Researcher: The target is a MerR family transcriptional regulator from Bacillota.

Target sequence: MYTIKKVAEMTGISGHTLRFYDKEGLFPYVARDQNNVRVFSDEDLEWVRTVKCLRDTGMPLAEAKEYVQLCLQGDATIPRRYEMLRKQLQKAEQHLVEIQDRMNTLKMKTEYYKGVLEGKRQDLWNPVHFTRADRKPQRKEKDPSSMPA

Starting minibinder sequence: MDKEEAIRIGLFVYKEFIEEGIPFEEFEEDMKELIEENSPEELRELFEKLLKMGEEEYEKRKKQ

Computed backbone of the complex, before any changes:
């Protein structure tokens, strides 16, 4: 059995967020002891991790609440719950691809500038070098000719 | 934590203190955590305002 403070430490979810999620109905089986203090079982902890996964991958709070309600209705809702998870997985997979593309760009830029620091090449991709000498370079907004974001 | 959720959590924490009898020290700790967790200046200003409003209510209740 775990206190909310211990659950927060174990999952990385702040105590105030855990209380908010409980109030919103995301933890329907969390009990209270004789002092009205929340007590989490091992099963409640696994459920907290499930909710965290759904929320961290971008599932809106309203959809997470619907998922919990479908779970409480029993096996008849398994096909609908599967579809909700499948869509969430697809979203997470798309985000992973996007992050991998950004990482590849950063790797290329890092290697390029490592060579600049080592004196092996000049910085040819800085937009400051594209500006006329009589025009002061400004960092007010992103330059479209920059390396991809 | 998205911006809308952070706002709702801050209002919920404030409500816990004002309406549900959560001790001021717990409310203060929660609000300071929210301030630290949120980078956008707009959200930090909101949570600092909620903290100040809670402090003012706490002081008012002590006079009763």
């Amino acid at each position: 059995m775990y206190t909310i403070k211990k659950v927060a430490e174990m999952t990385g979810i702040s105590g105030h967020t855990l209380r908010f999620y409980d109030k919103e109905g995301l933890f329907p089986y969390v009990a209270r002891d004789q002092n009205n203090v929340r007590v989490f079982s091992d099963e409640d902890l696994e459920w907290v991790r499930t909710v965290k996964c759904l929320r961290d991958t971008g599932m809106p709070l309203a959809e997470a609440k619907e998922y919990v309600q479908l779970c409480l209705q029993g096996d008849a809702t398994i096909p609908r719950r599967y579809e909700m998870l499948r869509k969430q997985l697809q979203k997470a997979e798309q985000h992973l691809v996007e992050i991998q593309d950004r990482m590849n760009t950063l790797k290329m830029k890092t290697e390029y500038y490592k060579g600049v620091l080592e004196g092996k090449r000049q910085d040819l991709w800085n937009p400051v070098h594209f500006t006329r000498a009589d025009r002061k370079p400004q960092r007010k907004e992103k330059d479209p000719s920059s390396m991809p974001a | 934590m998205d911006k809308e959720e952070a706002i709702r959590i801050g209002l919920f924490v404030y409500k816990e203190f004002i309406e549900e009898g959560i001790p001021f020290e717990e409310f203060e700790e929660d609000m300071k955590e929210l301030i630290e967790e949120n980078s956008p200046e707009e959200l930090r200003e909101l949570f600092e305002k909620l903290l100040k409003m809670g402090e003012e209510e706490y002081e008012k209740r002590k006079k009763q």

Modeller: Every structure and binding outcome here comes from computation, not measurement.

Researcher: What do Phe12Ala, Glu33Gln and Leu34Glu in the binder do to binding?

Modeller: Predicted binding becomes much weaker. Originally, binder Phe12 rests against target Arg19, Phe20 and Lys23, while binder Glu33 and Leu34 touch target His16, the glutamate through a hydrogen bond. This candidate has no reliable pose. Lost hydrophobic packing is a plausible cause, but no single substitution can be blamed.

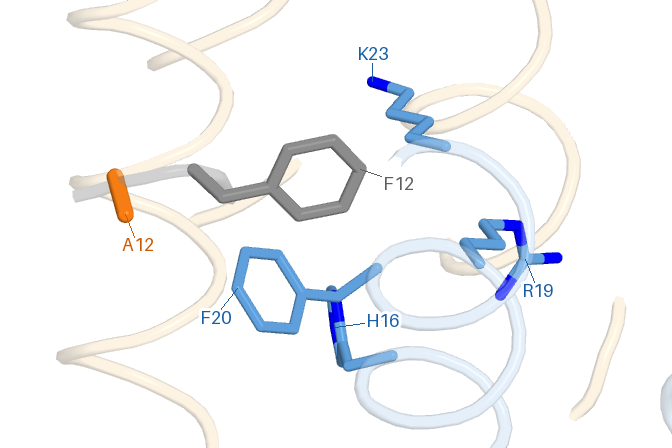
Phe12Ala beside target His16, Arg19, Phe20 and Lys23, with the old side chain gray, the new one orange and target residues blue. These views use one predicted model apiece and draw its polar contacts as dashes; a bond that most other predictions lack is treated as absent in the text.

Researcher: Would a candidate with Asp2Gln, Ile9Phe and Glu26Trp outcompete the starting design?

Modeller: No, it is predicted to lose heavily. Binder Ile9, in the first helix, fits against target His16, Thr17 and Phe20; the other two positions contribute little contact. Phenylalanine may be too bulky there, though without a dependable pose that remains an inference.

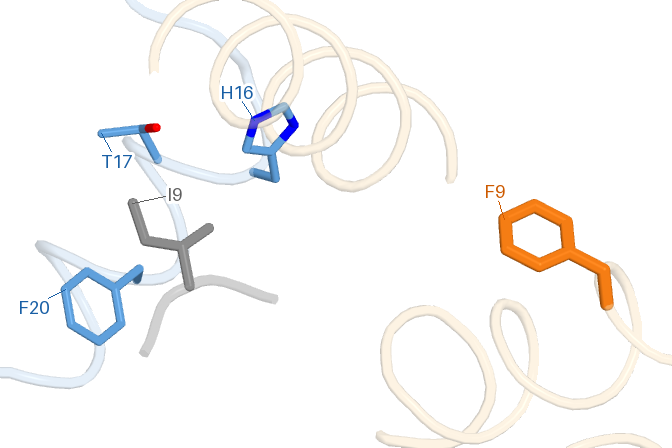
Ile9Phe beside target His16, Thr17 and Phe20.

Researcher: Does the binder gain or lose affinity with Ile9Leu, Glu20Gly and Glu55Arg?

Modeller: It gains predicted affinity and becomes the running best. Binder Leu9 keeps target His16 and Phe20 but drops Thr17, while the other two positions have no lasting contact before or after. Binder Glu26 gains a salt bridge to target Arg19, binder Glu5 trades a hydrogen bond to target Tyr21 for packing against target Leu61, and binder Val13 loosens from target His16. The credit belongs to the three substitutions as a set.

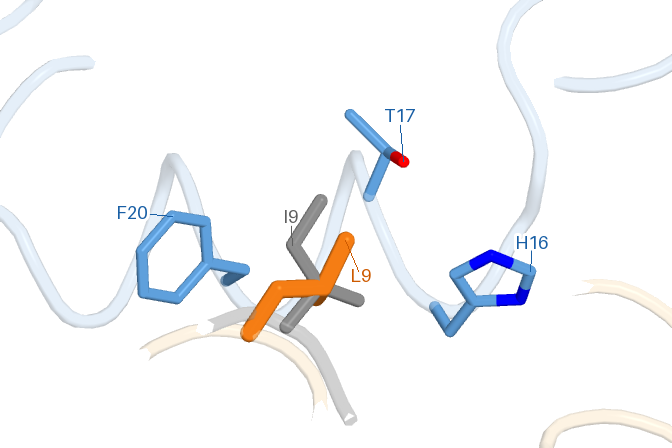
Ile9Leu beside target His16, Thr17 and Phe20.

Researcher: Does adding Leu34Tyr damage binding?

Modeller: It does; modelled binding suffers badly. Binder Leu34, in the second helix, leans on target His16, and with tyrosine no clear binding arrangement emerges. The larger, more polar ring may not fit that space.

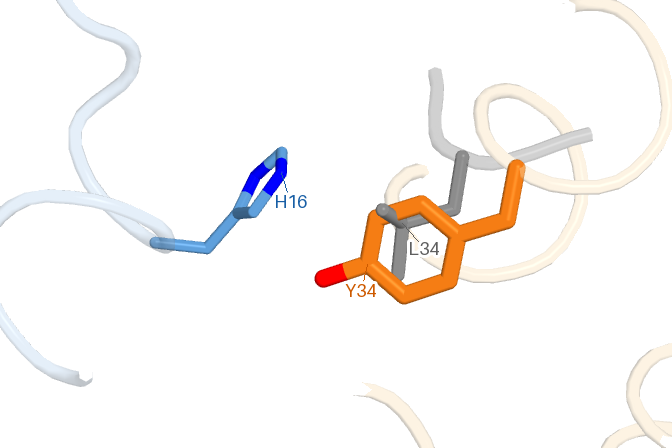
Leu34Tyr beside target His16.

Researcher: Suppose Leu9Ser, Val13Ala, Glu16Met and Glu33Asp were present. Would this be a poorer binder?

Modeller: Yes, a far poorer one in the prediction, with no settled pose. Serine removes the hydrophobic bulk covering target His16 and Phe20, and methionine cannot keep the salt bridge to target Arg19. Aspartate shortens a hydrogen-bond partner of target His16, and alanine trims a marginal contact. Any of these could contribute.

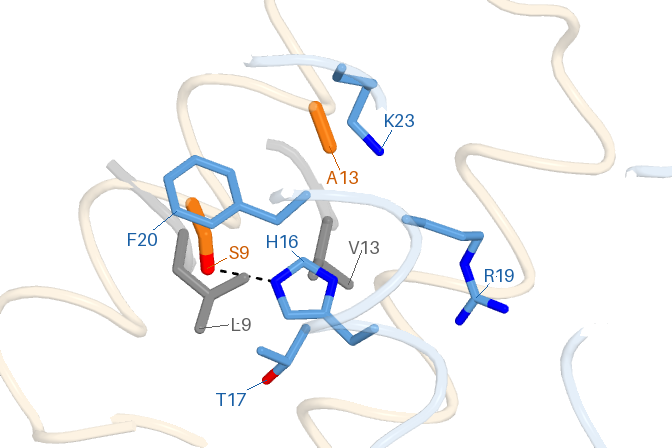
Leu9Ser and Val13Ala beside target His16, Arg19 and Phe20.

Researcher: Does Phe12Glu strengthen the binder's hold?

Modeller: No, predicted binding gets much weaker, and the binder's placement becomes uncertain. The original ring lies against target Phe20, Arg19 and Lys23. An acid might seem suited to two basic neighbours, but their long carbon stems and the aromatic ring apparently prefer a broad nonpolar partner.

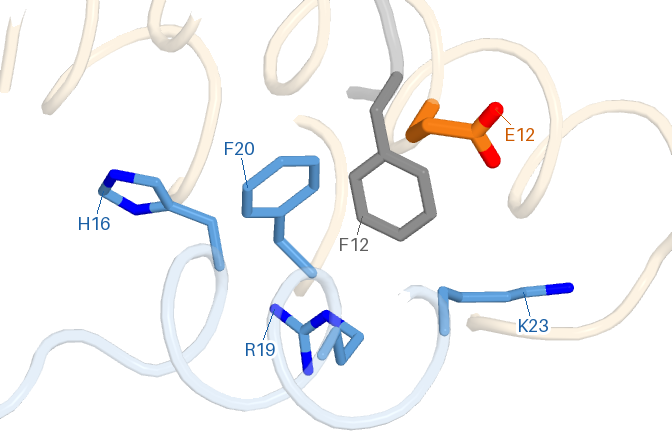
Phe12Glu beside target Arg19, Phe20 and Lys23.

Researcher: What consequence does Glu33Tyr have for binding?

Modeller: It becomes far weaker in the model. Tyrosine still touches target His16 but lacks the glutamate's hydrogen bond, and binder Leu34 loses its contact with that histidine. The ring may disturb the fit of the second helix.

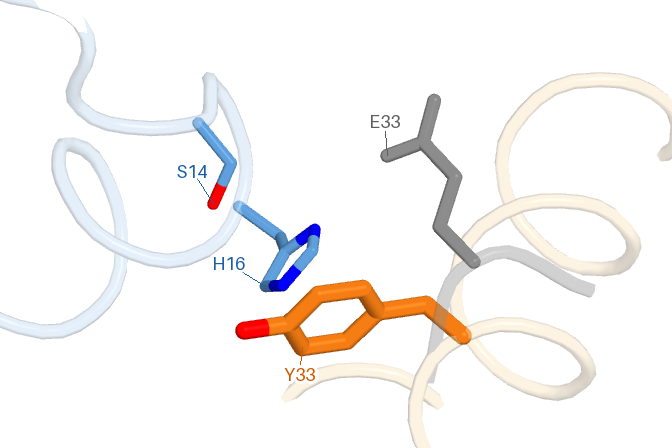
Glu33Tyr beside target Ser14 and His16.

Researcher: Would a candidate with Phe27Met, Asp30Ser and Glu59Arg outcompete the running best?

Modeller: No, it is expected to lose by a wide margin, and its pose is unresolved. Of the original three residues, only binder Asp30 steadily engages the target, hydrogen-bonding to its His16 and forming a salt bridge with its Arg19. Losing that charge is a likely cause, though replacing binder Phe27 could also affect the fold.

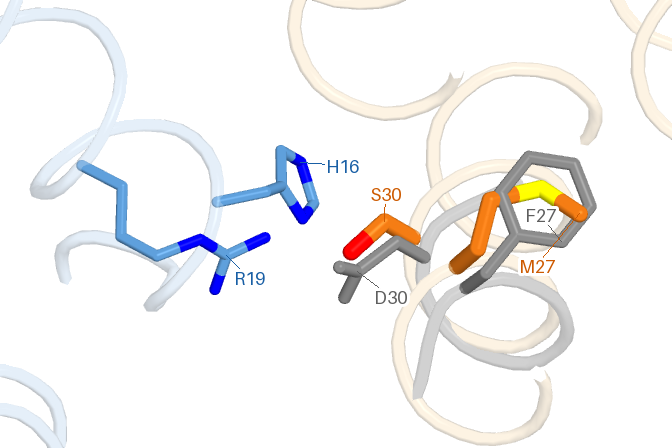
Asp30Ser and Phe27Met with target His16 and Arg19.

Researcher: Does Gly21Glu gain or lose affinity?

Modeller: It gains computed affinity and joins the running best. This binder loop position has no persistent target contact with either residue, so the contacts don't explain the gain.

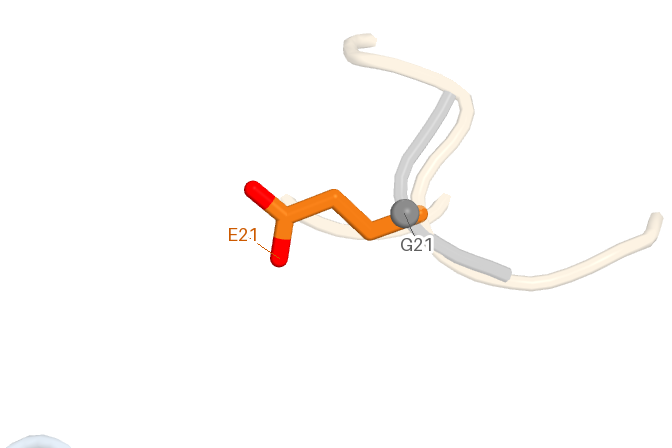
Gly21Glu, with no target residue near enough to draw.

Researcher: Is Glu16Tyr damaging to binding?

Modeller: It is; predicted binding suffers greatly, leaving no trustworthy pose. Binder Glu16 both lies against target Arg19 and forms a salt bridge with it. Tyrosine can stack on arginine but is uncharged, which suggests the charge pairing matters here.

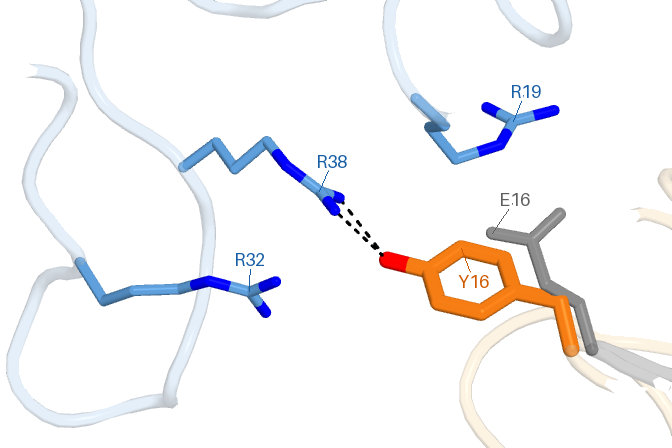
Glu16Tyr with target Arg19, Arg32 and Arg38.

Researcher: With Phe12Met, Glu16Gln and Glu26Lys, would the binder be poorer?

Modeller: Yes, it is predicted to be much poorer, and cannot be placed reliably. All three original residues meet target Arg19. Methionine removes the aromatic ring, glutamine neutralizes one salt-bridge partner and lysine reverses the charge of another, probably leaving that arginine poorly accommodated.

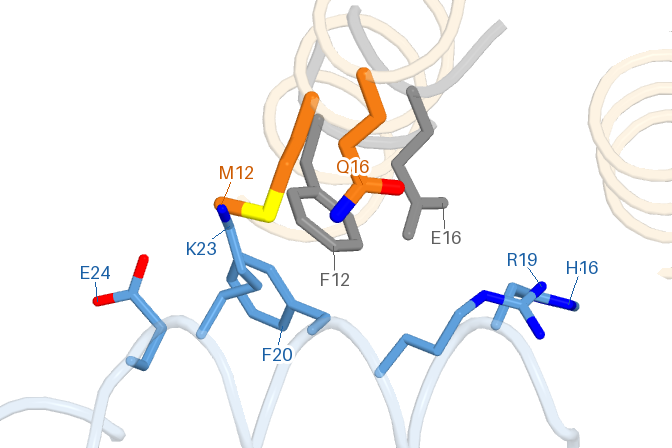
Phe12Met and Glu16Gln beside target Arg19, Phe20 and Lys23.

Researcher: Do Glu5Gln, Leu9Ile and Phe12Leu tighten the binder's hold?

Modeller: No, modelled binding gets far weaker. Binder Gln5 has a hydrogen bond to target Arg55 in place of the salt bridge, and leaves target Leu61 for target Phe20 and Tyr21. Binder Leu12 loses target Arg19, while binder Ile9 regains target Thr17. New salt bridges from binder Glu16 and Glu21 to target Lys23 apparently fail to compensate.

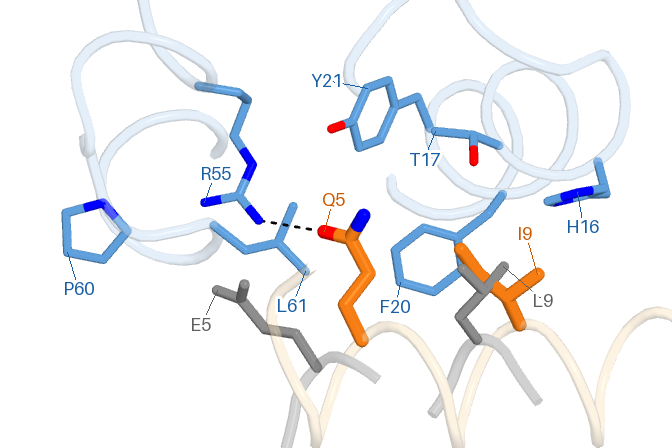
Glu5Gln and Leu9Ile beside target Thr17, Phe20, Tyr21, Arg55 and Leu61.

Researcher: How do Glu5Gln, Val13Asp and Asp30Lys affect binding?

Modeller: Predicted binding becomes much weaker, with no definite pose. The acids at binder positions 5 and 30 pair with target Arg55 and Arg19 respectively, and both are removed. Lysine may also repel the latter, while aspartate puts a charge where valine only grazes the target.

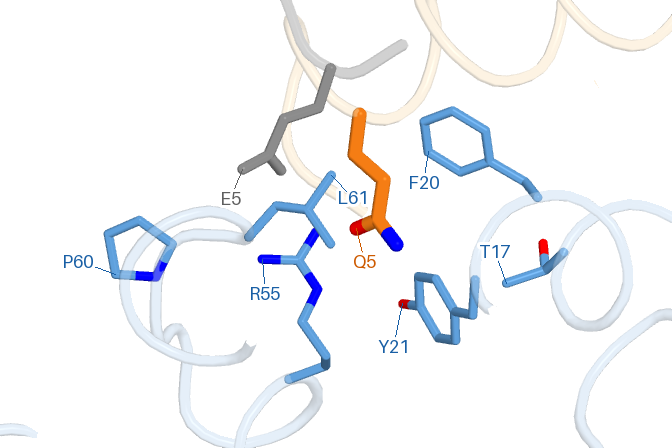
Glu5Gln beside target Tyr21, Arg55 and Leu61.

Researcher: Would a candidate with Ala6Leu, Ile7Thr, Leu11Glu and Glu26Thr outcompete the running best?

Modeller: Yes, the prediction suggests it would, and all four carry forward. The three first-helix positions make no sustained target contact before or after. Binder Thr26 gives up the salt bridge and only brushes target Arg19, so that bridge seems dispensable. Binder Met1 now settles against target Phe20 and Tyr21, which may help, although the responsible substitution is unclear.

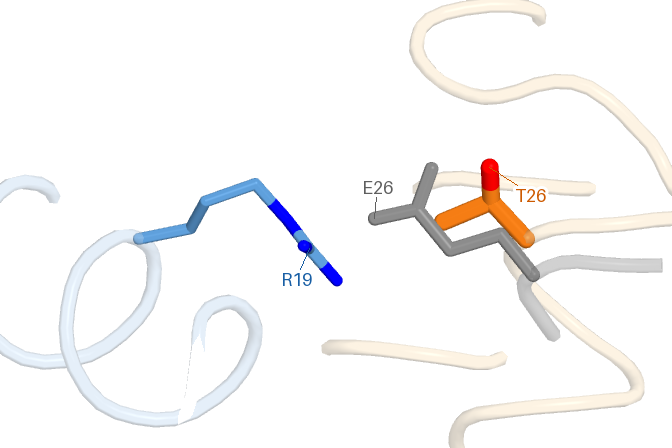
Glu26Thr beside target Arg19.

Researcher: Is affinity gained or lost with Arg8Val, Leu9Phe, Glu16Val and Glu33Met?

Modeller: A great deal of predicted affinity is lost, along with any clear pose. The valines cannot form the salt bridges to target Glu24 and Arg19, and phenylalanine may crowd target His16 and Phe20. Binder Glu33 only skims target His16 in the running best, so its replacement may matter less.

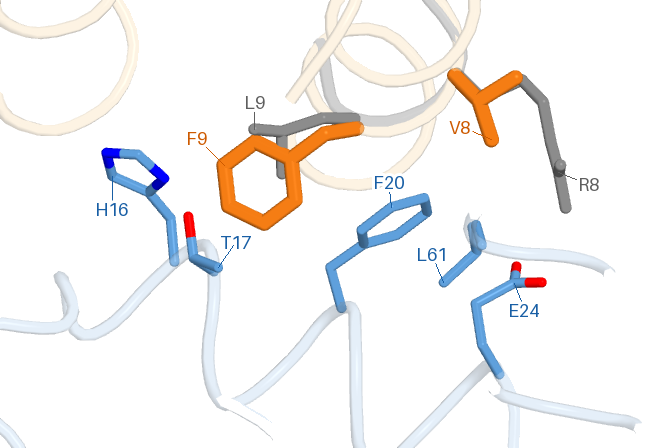
Arg8Val and Leu9Phe beside target His16, Phe20 and Glu24.

Researcher: Do Glu5Phe, Glu16Leu and Asp30Gly harm binding?

Modeller: They do; computed binding suffers severely, and no dependable complex emerges. Each removes an acid paired with target Arg55 or Arg19. Glycine's flexibility may also destabilize the second helix.

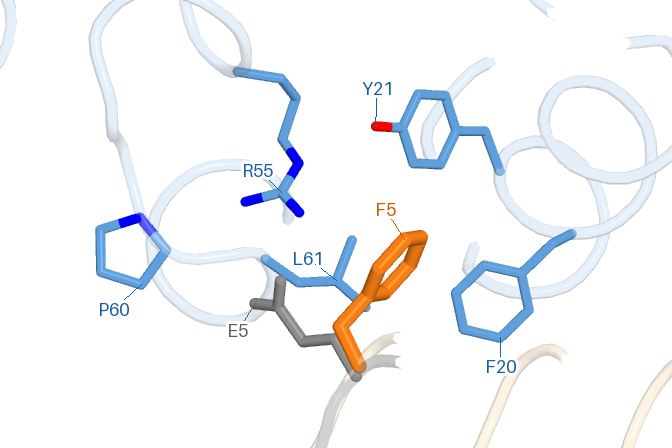
Glu5Phe beside target Tyr21, Arg55 and Leu61.

Researcher: Suppose the binder carried Glu5Phe, Phe12Glu, Glu16Val and Glu33Asn. Would it be poorer?

Modeller: Yes, far poorer as modelled, with an uncertain pose. Phe12Glu, already harmful alone, removes the ring beside target Phe20. Acids paired with target Arg55 and Arg19 go too, while asparagine alters a faint contact with target His16.

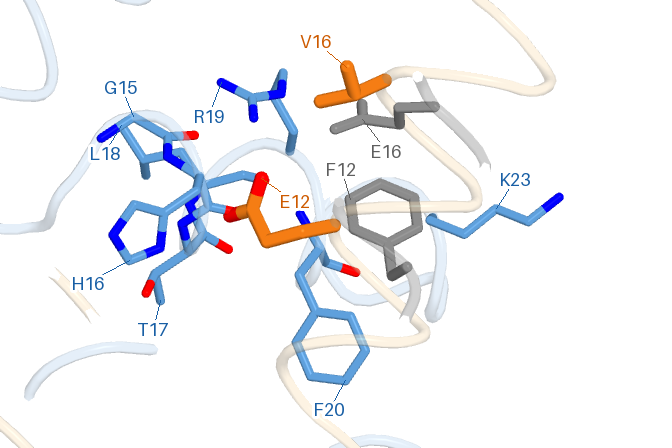
Phe12Glu and Glu16Val beside target Arg19, Phe20 and Lys23.

Researcher: Do Glu5Thr, Arg8His, Glu16Leu and Asp30Ile strengthen binding?

Modeller: No, it is predicted to get much weaker, without a convincing pose. The original residues form salt bridges with target Arg55, Glu24 and Arg19, and their largely neutral replacements presumably cannot match those charges.

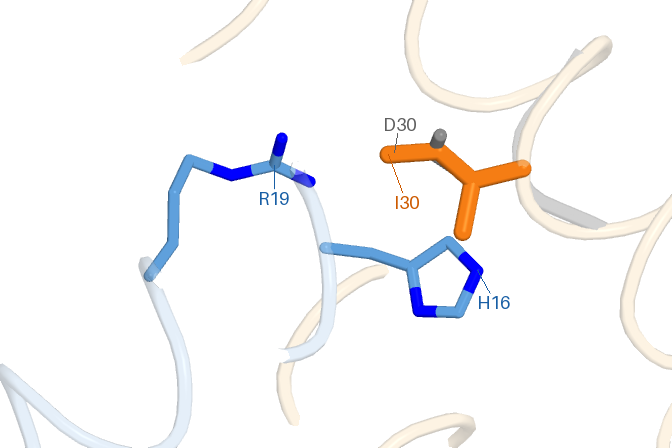
Asp30Ile beside target His16 and Arg19.

Researcher: Which design is best overall?

Modeller: The one carrying Ala6Leu, Ile7Thr, Ile9Leu, Leu11Glu, Glu20Gly, Gly21Glu, Glu26Thr and Glu55Arg. It is predicted to bind far better than the start, with a confidently modelled interface.

Its sequence: MDKEELTRLGEFVYKEFIEGEIPFETFEEDMKELIEENSPEELRELFEKLLKMGREEYEKRKKQ

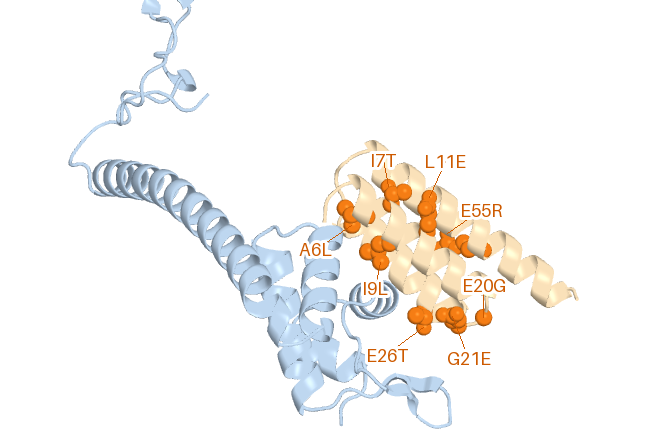
The final complex, with the target pale blue, the binder pale orange and side chains that differ from the start as orange spheres.

Researcher: What does this target want from a binder?

Modeller: The predictions favor a nonpolar centre bordered by matched charges. On the binder, that means aromatic Phe12 against target Arg19, Phe20 and Lys23, aliphatic Leu9 against target His16 and Phe20, and Leu34 against target His16. Binder Met1 adds cover over target Phe20 and Tyr21.

Around these, they favor binder Glu16 and Asp30 for target Arg19, binder Glu5 for target Arg55 and the backbone of target Leu61, and binder Arg8 for target Glu24. Single substitutions support keeping binder Phe12, Glu16 and Leu34; the other preferences rest on contacts and combined changes.

They disfavor removing those charges, putting an acid at binder position 12, and placing tyrosine at 16, 33 or 34, or possibly phenylalanine at 9. The predicted gains come from candidates that preserve this central chemistry and mostly change positions outside the interface.